# Nanobody variants against SMI1-KNR4

The target is the SMI1-KNR4 cell-wall protein from Marininema halotolerans: MSKQEMIVQMMRDYAVKGEDYFDPMPESKLKEAEALLEVNFPDSYKWYIQNYGHGGLEGVEILGIAQIAMPVVETTIDYRQYGLPQQYIVIEDCGEYVYCLDTSRMENEECPIINWAIWEPIPIDEFDDFYSFLIDRFQGTIDNMDDDDEL

The starting nanobody, numbered sequentially along its chain: QVQLVESGGGLVQAGGSLRLSCAASGFTFSIYAMGWYRQAPGKEREFVAAIGWDGELAYYADSVKGRFTISRDNAKNTVYLQMNSLKPEDTAVYYCAVILFSSDTTYVNGMYWGQGTQVTVSS

A model of the two together, with the target as the first chain:
């Protein structure tokens, strides 16, 4: 099963109808976001936005594009005011740190995911690509759903 | 500093029109959705209209559909509300807001409110 197929199955199995709402976004909106941020997105992230737009499973909000807003653009531009490098694109804001695409290291239309924080002098490489990041984040929240049911 | 300054309110007879303006500064206006909200005395603040960052999509409360038009001019950092066919129930303080999106629908509400502009519609 490909990583993309795994993500599709996780979304089908664990997204809550009526609570988790996803709007696919056209390529033209992706190109607009890329132009505003002055980067090229990896193919995996483009695929996610085109199929889901913004958000994810409970507790995992993947910053993307919605009908009237571009959270990935808004959040990335905001963090640039606090020293975020131009090539880093914020895809999840965890409060004390953010997960970013490092678009300066594109290979085969994919790039690594790093952990960045305002007070950290060196970013931390965490995942080889967006699919690996997303699977790990979704599996973590799925595991917590099962734990909440044990008692 | 995010600043939103509303203007264009006033007293108007029922059936009349007003145009509200909101001048924005202190942020990158052209990448955010913007909205108008209103609050009548003794009532909760309620949504009126929202417009996307590029001005292509707009949403309206059912009570104002067909009468109000939201628009924006990104070159002037300004959002507008054209209000036609005004009714006494439209009487309220009107607020401009930046709309900050999140996956929790409670965070789609407006942020960074202005001081508001009074609209009074007489019978």
């Amino acid at each position: 099963m490909s990583k993309q197929e795994m993500i599709v199955q996780m979304m089908r199995d664990y997204a809550v109808k009526g609570e988790d709402y996803f709007d696919p976004m056209p390529e033209s909106k992706l190109k607009e976001a890329e132009a505003l941020l002055e980067v090229n997105f990896p193919d995996s992230y483009k695929w996610y936005i085109q199929n889901y737009g913004h958000g994810g499973l409970e507790g995992v909000e993947i910053l993307g594009i919605a009908q009237i807003a571009m959270p990935v653009v808004e959040t990335t531009i905001d963090y640039r005011q606090y020293g975020l490098p131009q090539q880093y694109i914020v895809i999840e804001d965890c409060g004390e740190y953010v997960y970013c695409l490092d678009t300066s290291r594109m290979e085969n239309e994919e790039c690594p995911i790093i952990n960045w924080a305002i007070w950290e002098p060196i970013p931390i490489d965490e995942f080889d690509d967006f699919y690996s990041f997303l699977i790990d984040r979704f599996q973590g929240t799925i595991d917590n759903m099962d734990d909440d049911d044990e008692l | 500093q995010v600043q939103l300054v509303e203007s264009g309110g006033g007293l108007v007879q029922a059936g009349g029109s007003l145009r509200l303006s909101c001048a924005a500064s202190g942020f990158t206006f052209s990448i955010y959705a913007m909205g108008w909200y209103r609050q009548a005395p003794g009532k909760e603040r309620e949504f009126v209209a929202a417009i996307g960052w590029d001005g292509e999509l707009a949403y309206y409360a059912d009570s104002v559909k067909g009468r109000f038009t939201i628009s924006r001019d990104n070159a002037k950092n300004t959002v507008y509300l054209q209000m036609n066919s005004l009714k006494p129930e439209d009487t309220a303080v009107y607020y401009c807001a930046v709309i900050l999106f999140s996956s929790d629908t409670t965070y789609v509400n407006g942020m960074y409110w202005g001081q508001g502009t009074q609209v009074t519609v007489s019978s």

Nothing here was measured; all structures and effects on binding are computed predictions.

1. The first mutation is W53V, in CDR2. The tryptophan lies against target K29, E32, I68, A69 and M70 and hydrogen-bonds to E32. W53V is predicted to weaken binding greatly, so the starting design remains the baseline. The variant cannot be placed reliably on the target. Valine probably falls short of spanning the helix and loop that the indole bridges, and its side chain has no hydrogen-bond donor.

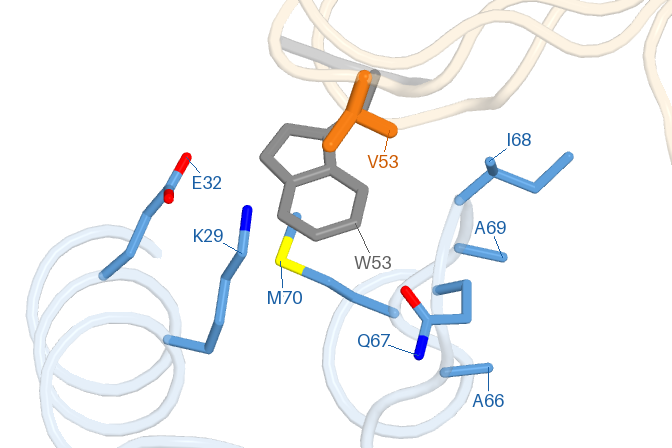
W53V laid onto the earlier pose by target K29, E32 and A66 through M70, with the old side chain gray, the new one orange and target residues blue. The close-ups each come from a single predicted structure, whose polar contacts are dashed; the text follows the consensus of the predictions, so the two can differ.

2. Next come A50P in CDR2 and D104S and T106G in CDR3. A50 grazes target I68; the other two make no lasting contact. With these mutations, the binder ends up binding better in the model, and all three enter the baseline. P50 packs against I68, while S104 and G106 brush target Y21. Binder E56 takes over the salt bridge to target K29 from D54 and meets I68, which binder Y59 releases. Binder Y107 gains a hydrogen bond to the backbone of target Q67. The loops seem to settle better around Q67 and I68, though no single mutation can be credited.

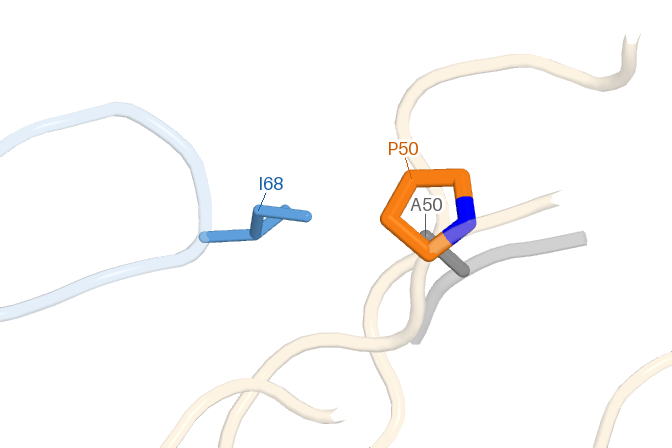
A50P beside target I68.

3. This variant combines P50A and A58T in CDR2 with G106S. P50 and A58 both rest on target I68, and G106 skims Y21. Its predicted association with the target is strongly disfavored relative to the baseline. The pose shifts: A50 only grazes I68, and T58 and S106 hold no contact. Binder W53, D54 and L57 pick up interactions, but E56 leaves I68 and Y107 loses its backbone hydrogen bonds. The looser grip around I68 may outweigh the gains.

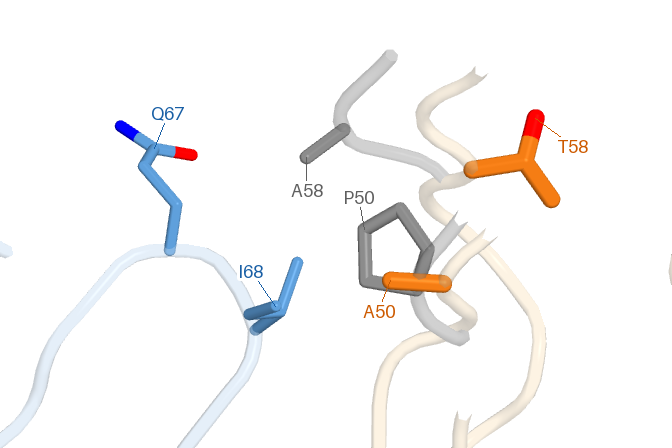
P50A and A58T near target Q67 and I68.

4. G52K in CDR2 is paired with G106F. The glycines lightly touch target I68 and Y21, respectively. Modelled engagement of the target wanes sharply, and no dependable pose emerges. Either large side chain could crowd its neighbors or disturb a backbone conformation that needs glycine.

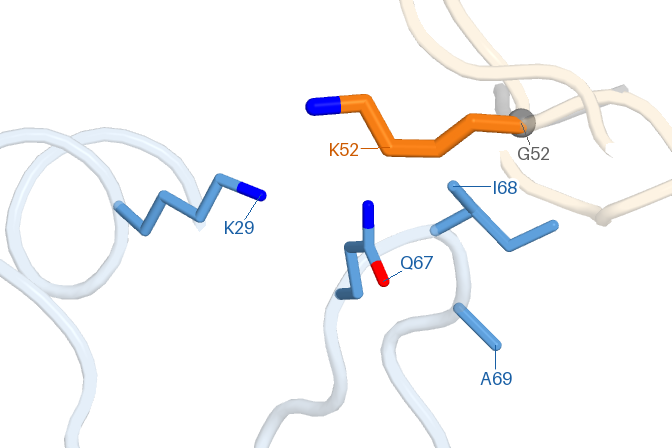
G52K laid onto the earlier pose, with target K29, Q67, I68 and A69.

5. Y107G and V108S alter adjacent CDR3 positions. Y107 packs on target I68 and hydrogen-bonds to the backbone of Q67 and I68, while V108 has no stable partner. The variant's predicted binding falls far below the baseline's, and its placement is uncertain. Losing the tyrosine is the likelier cause, although V108S is not tested separately.

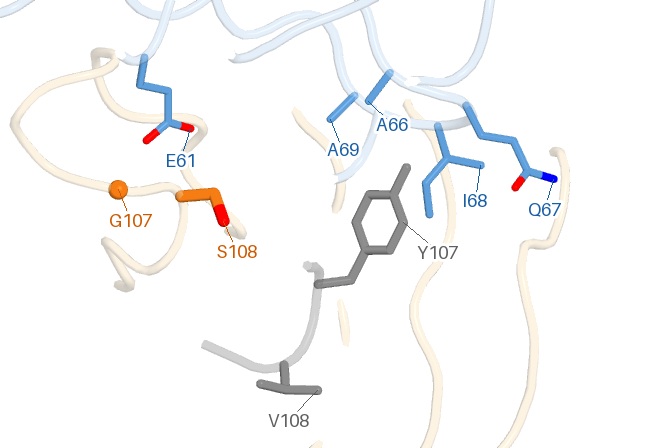
Y107G and V108S laid onto the earlier pose, with target E61 and A66 through A69.

6. T28I in CDR1 comes with G52T. T28 just reaches target I77, and G52 just reaches I68. The pair leaves the nanobody a much weaker predicted binder, without a trustworthy pose. As with G52K, there may be too little room for a side chain at 52, but both variants carry a second mutation.

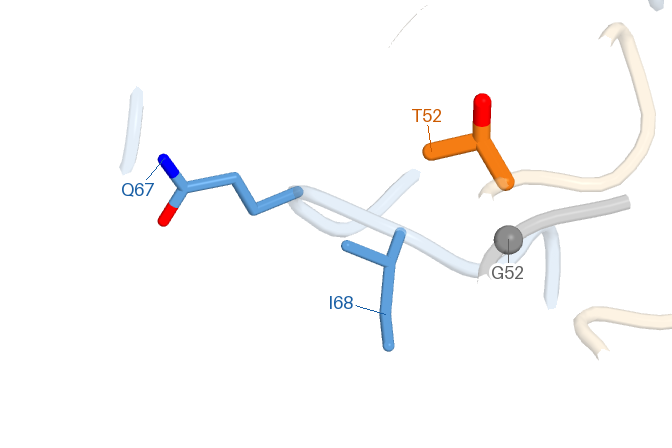
G52T near target Q67 and I68.

7. Here L57F in CDR2 joins G106F and Y107L. L57 grazes target I68, G106 grazes Y21, and Y107 holds the Q67–I68 backbone. These mutations weaken predicted binding. In a shifted pose, F57 packs on Q67 and I68, F106 finds no steady partner, and L107 brushes target D78. Binder E56 loses K29 and I68, while W53 and F101 gain contacts with the target loop. That new packing may partly offset the missing tyrosine, which could explain why the drop is milder than in the other Y107 variant so far.

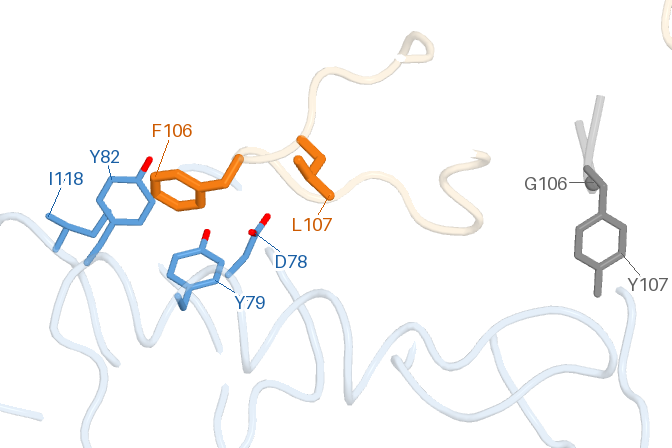
Y107L and G106F, with the old binder laid onto the new pose, by target D78, Y79, Y82 and I118.

8. S102A removes a hydroxyl from a CDR3 residue in marginal contact with target Y21 and E61. With it, the binder ends up binding far worse in the prediction. A102 only skims target L63. Such light contacts do not explain the size of the loss; perhaps the serine helps shape CDR3.

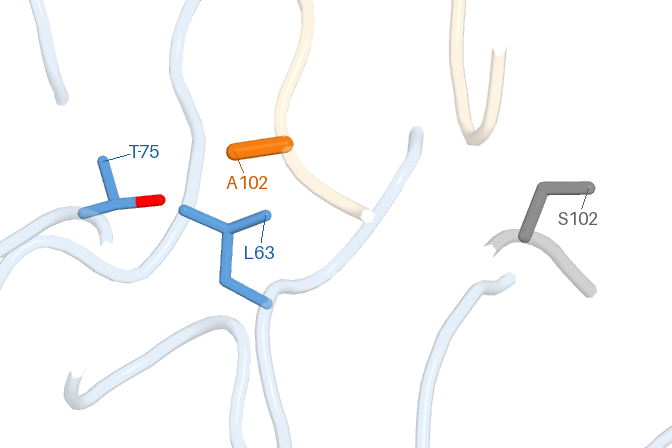
S102A, with the old binder laid onto the new pose, near target L63 and T75.

9. A58P, F101Y and G106S go in together. A58 packs on target I68, F101 in CDR3 packs on H54 and A66, and G106 brushes Y21. Computed association is heavily disfavored relative to the baseline. P58 keeps I68 and Y101 adds target A69 and P71, but S106 loses Y21. Binder E56 again leaves I68, and Y107 again loses its backbone hydrogen bonds. Both G106S variants show these losses, which suggests, without proving, that the glycine helps position Y107.

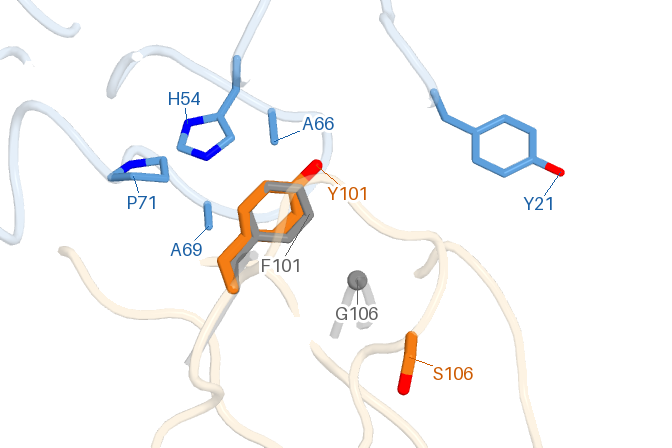
F101Y and G106S, with target Y21, H54, A66, A69 and P71.

10. A33N changes a CDR1 alanine that lightly touches target I68, A69 and E74. Predicted engagement falls off steeply. The nanobody adopts a different pose, in which N33 hydrogen-bonds to the backbone of target E19 and packs on Y21. A larger, polar side chain probably fits poorly in the original site.

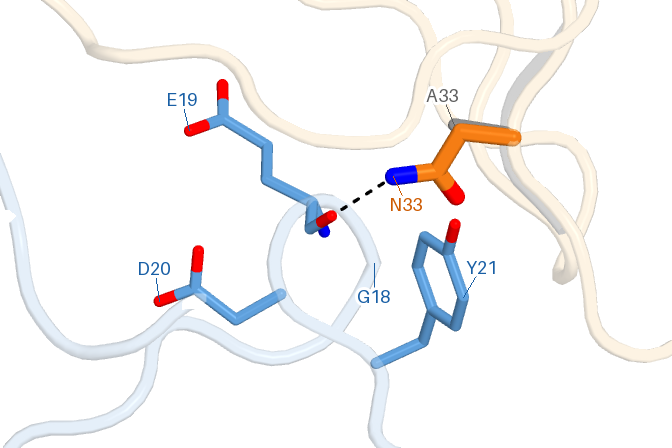
A33N, with the old binder laid onto the new pose, beside target G18, E19, D20 and Y21.

11. P50Y and Y107K replace two residues that pack on target I68, the tyrosine also bonding to the Q67–I68 backbone. This variant's modelled binding underperforms the baseline by a wide margin, and its position is unresolved. A bulky ring at 50 could crowd I68, while a flexible, charged lysine is unlikely to reproduce the tyrosine's fit.

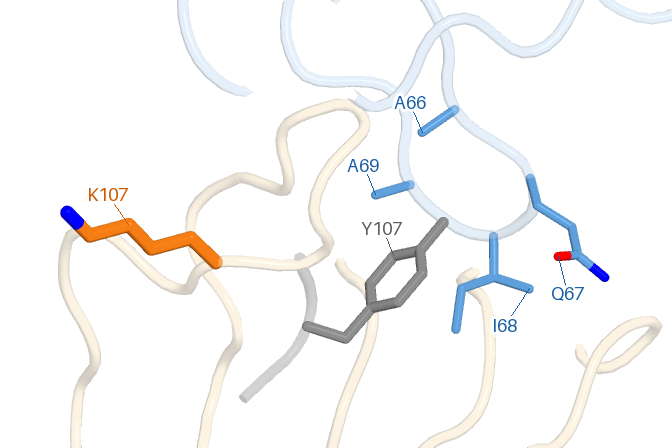
Y107K laid onto the earlier pose, with target A66 through A69.

12. Y107P changes only the tyrosine that grips target Q67 and I68. It leaves the nanobody a far weaker binder in the model. P107 makes no persistent contact, and binder E56 also comes off I68. This isolates position 107: proline offers neither an aromatic ring nor a hydrogen-bond donor, and it may also distort the loop.

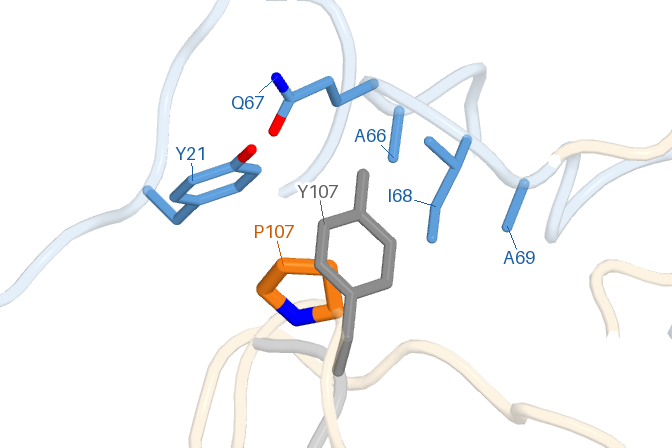
Y107P, with target Y21 and A66 through A69.

13. I31L swaps isomers in CDR1, where the isoleucine sits against the helical target residues L36, V73 and I77. The mutation is predicted to weaken binding severely, and no credible complex emerges. Leucine is comparably hydrophobic, so this patch probably selects for shape, favoring isoleucine's branch close to the backbone.

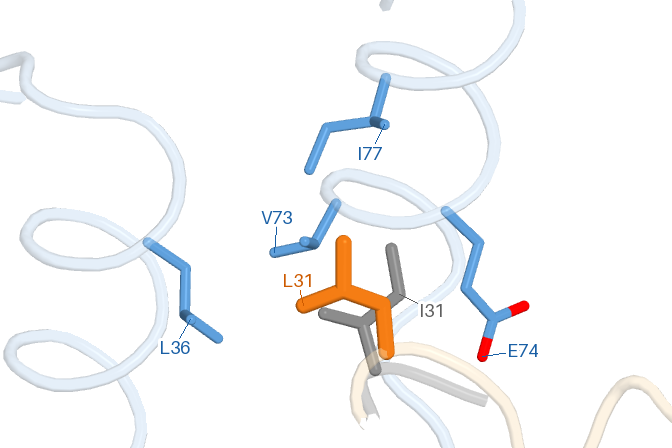
I31L laid onto the earlier pose, with target L36, V73, E74 and I77.

14. Y32N in CDR1 is combined with S104F. Y32 packs on target E74 and hydrogen-bonds to its backbone; S104 skims Y21. With this pair, the binder ends up with much poorer predicted binding and no well-defined pose. Asparagine may be too short to replace the tyrosine, or phenylalanine too bulky at 104; the effects cannot be separated.

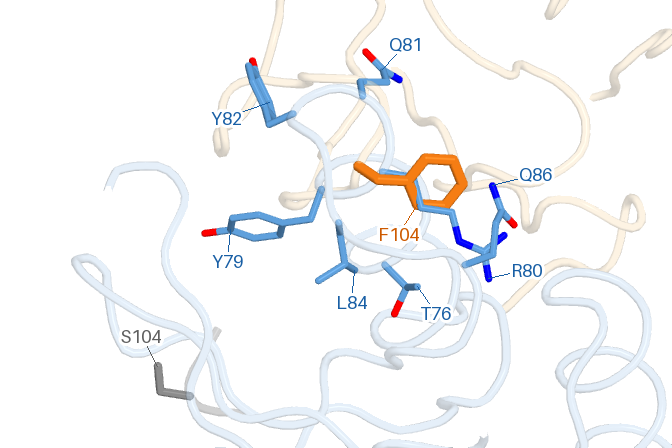
S104F laid onto the earlier pose, with target T76, Y79, R80, Q81, Y82, L84 and Q86.

15. F101A removes the CDR3 ring that lies against target H54 and A66. For the binder carrying it, predicted association is far less favorable than for the baseline. The model cannot settle on a placement. A methyl group presumably leaves bare the surface that the ring covered.

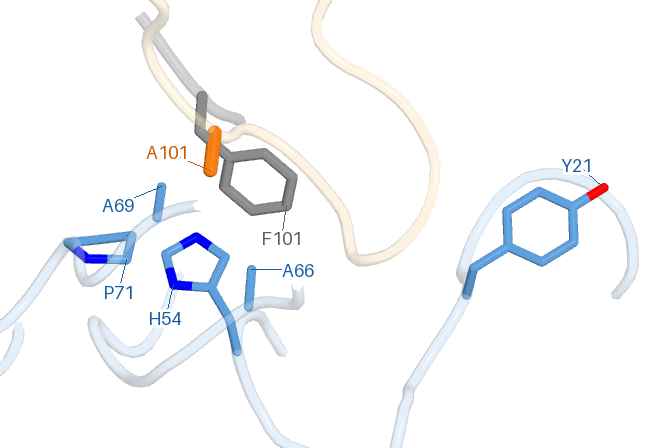
F101A, with target Y21, H54, A66, A69 and P71.

16. V108T puts a hydroxyl in place of a methyl at a CDR3 position with no regular target contact. Modelled engagement intensifies, and V108T joins the baseline. T108 also stays off the target, but binder E56 gains a hydrogen bond to target Q67, and F101 extends onto A69. The effect looks indirect, perhaps through the way CDR3 is held; the contacts do not reveal how.

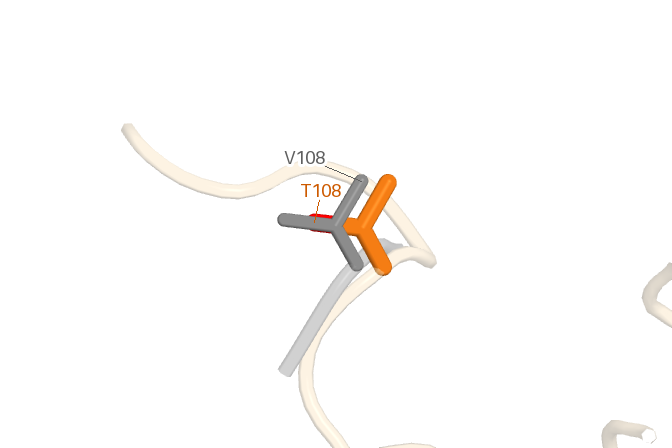
V108T, with no target residue close enough to be drawn.

17. D54N and L57I both fall in CDR2. D54 sits near the like-charged target E32, and L57 grazes Q67 and I68. The variant's predicted binding outperforms the baseline, and both mutations are kept. N54 lightly touches target K29 and Q67, while I57 has no consistent contact. Relief of repulsion from E32 is a plausible reason, especially as binder E56 already pairs with K29, but L57I may contribute.

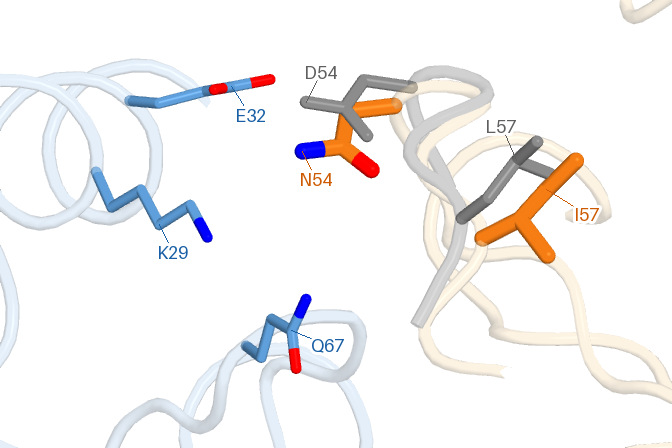
D54N and L57I, with target K29, E32 and Q67.

18. A33L, W53Y and F101N span all three CDRs. A33 brushes target I68, A69 and E74; W53 covers K29, E32 and I68 through M70; F101 packs on H54, A66, A69 and P71. The combination leaves a much weaker predicted binder that cannot be docked with any certainty. Each position has already proved sensitive alone, so crowding at 33 and reduced packing at 53 and 101 could all contribute.

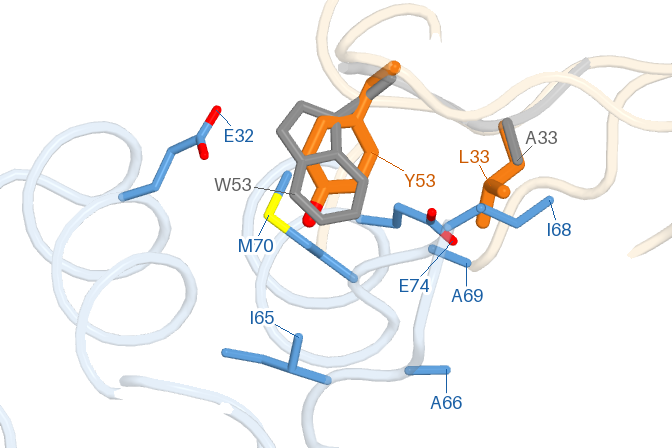
W53Y and A33L laid onto the earlier pose, with target E32, I65, A66, I68, A69, M70 and E74.

The best design is variant 17, carrying A50P, D54N, L57I, D104S, T106G and V108T. It is predicted to bind far better than the start, with a confidently modelled interface: QVQLVESGGGLVQAGGSLRLSCAASGFTFSIYAMGWYRQAPGKEREFVAPIGWNGEIAYYADSVKGRFTISRDNAKNTVYLQMNSLKPEDTAVYYCAVILFSSSTGYTNGMYWGQGTQVTVSS

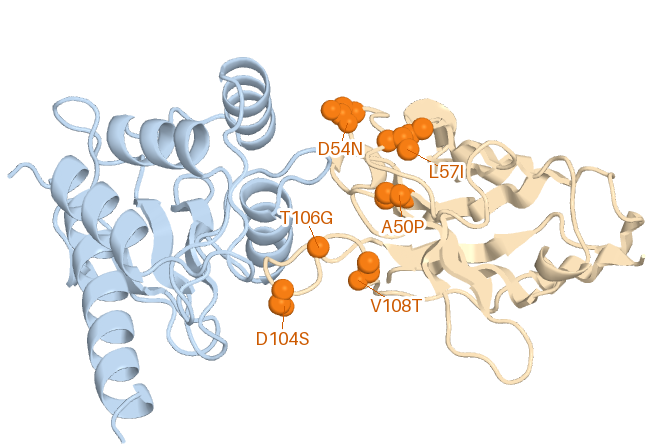
The whole final complex, with the target pale blue, the binder pale orange and side chains that differ from the start as orange spheres.

The predictions favor a binder that surrounds target I68 and grips the neighboring helices. Binder P50, W53, E56, A58 and Y107 all pack on I68. Position 53 favors tryptophan, which also hydrogen-bonds to target E32, and 107 favors tyrosine, which bonds to the Q67–I68 backbone. On the flanks, the model prefers isoleucine at 31 against target L36, V73 and I77, and an aromatic ring at 101 against H54, A66, A69 and P71. Binder Y32 rests on target E74, and S103 hydrogen-bonds to E61.

The favored charge arrangement has binder E56 paired with target K29 and a neutral residue at 54, near E32. Away from the main contacts, the predictions favor alanine at 33, serine at 102 and threonine at 108. Glycine looks safest at 52 and 106, although neither was changed alone. The changes to avoid, by these predictions, are shrinking the aromatic anchors, reshaping I31 and adding bulk at the small positions, even when a new contact appears in return.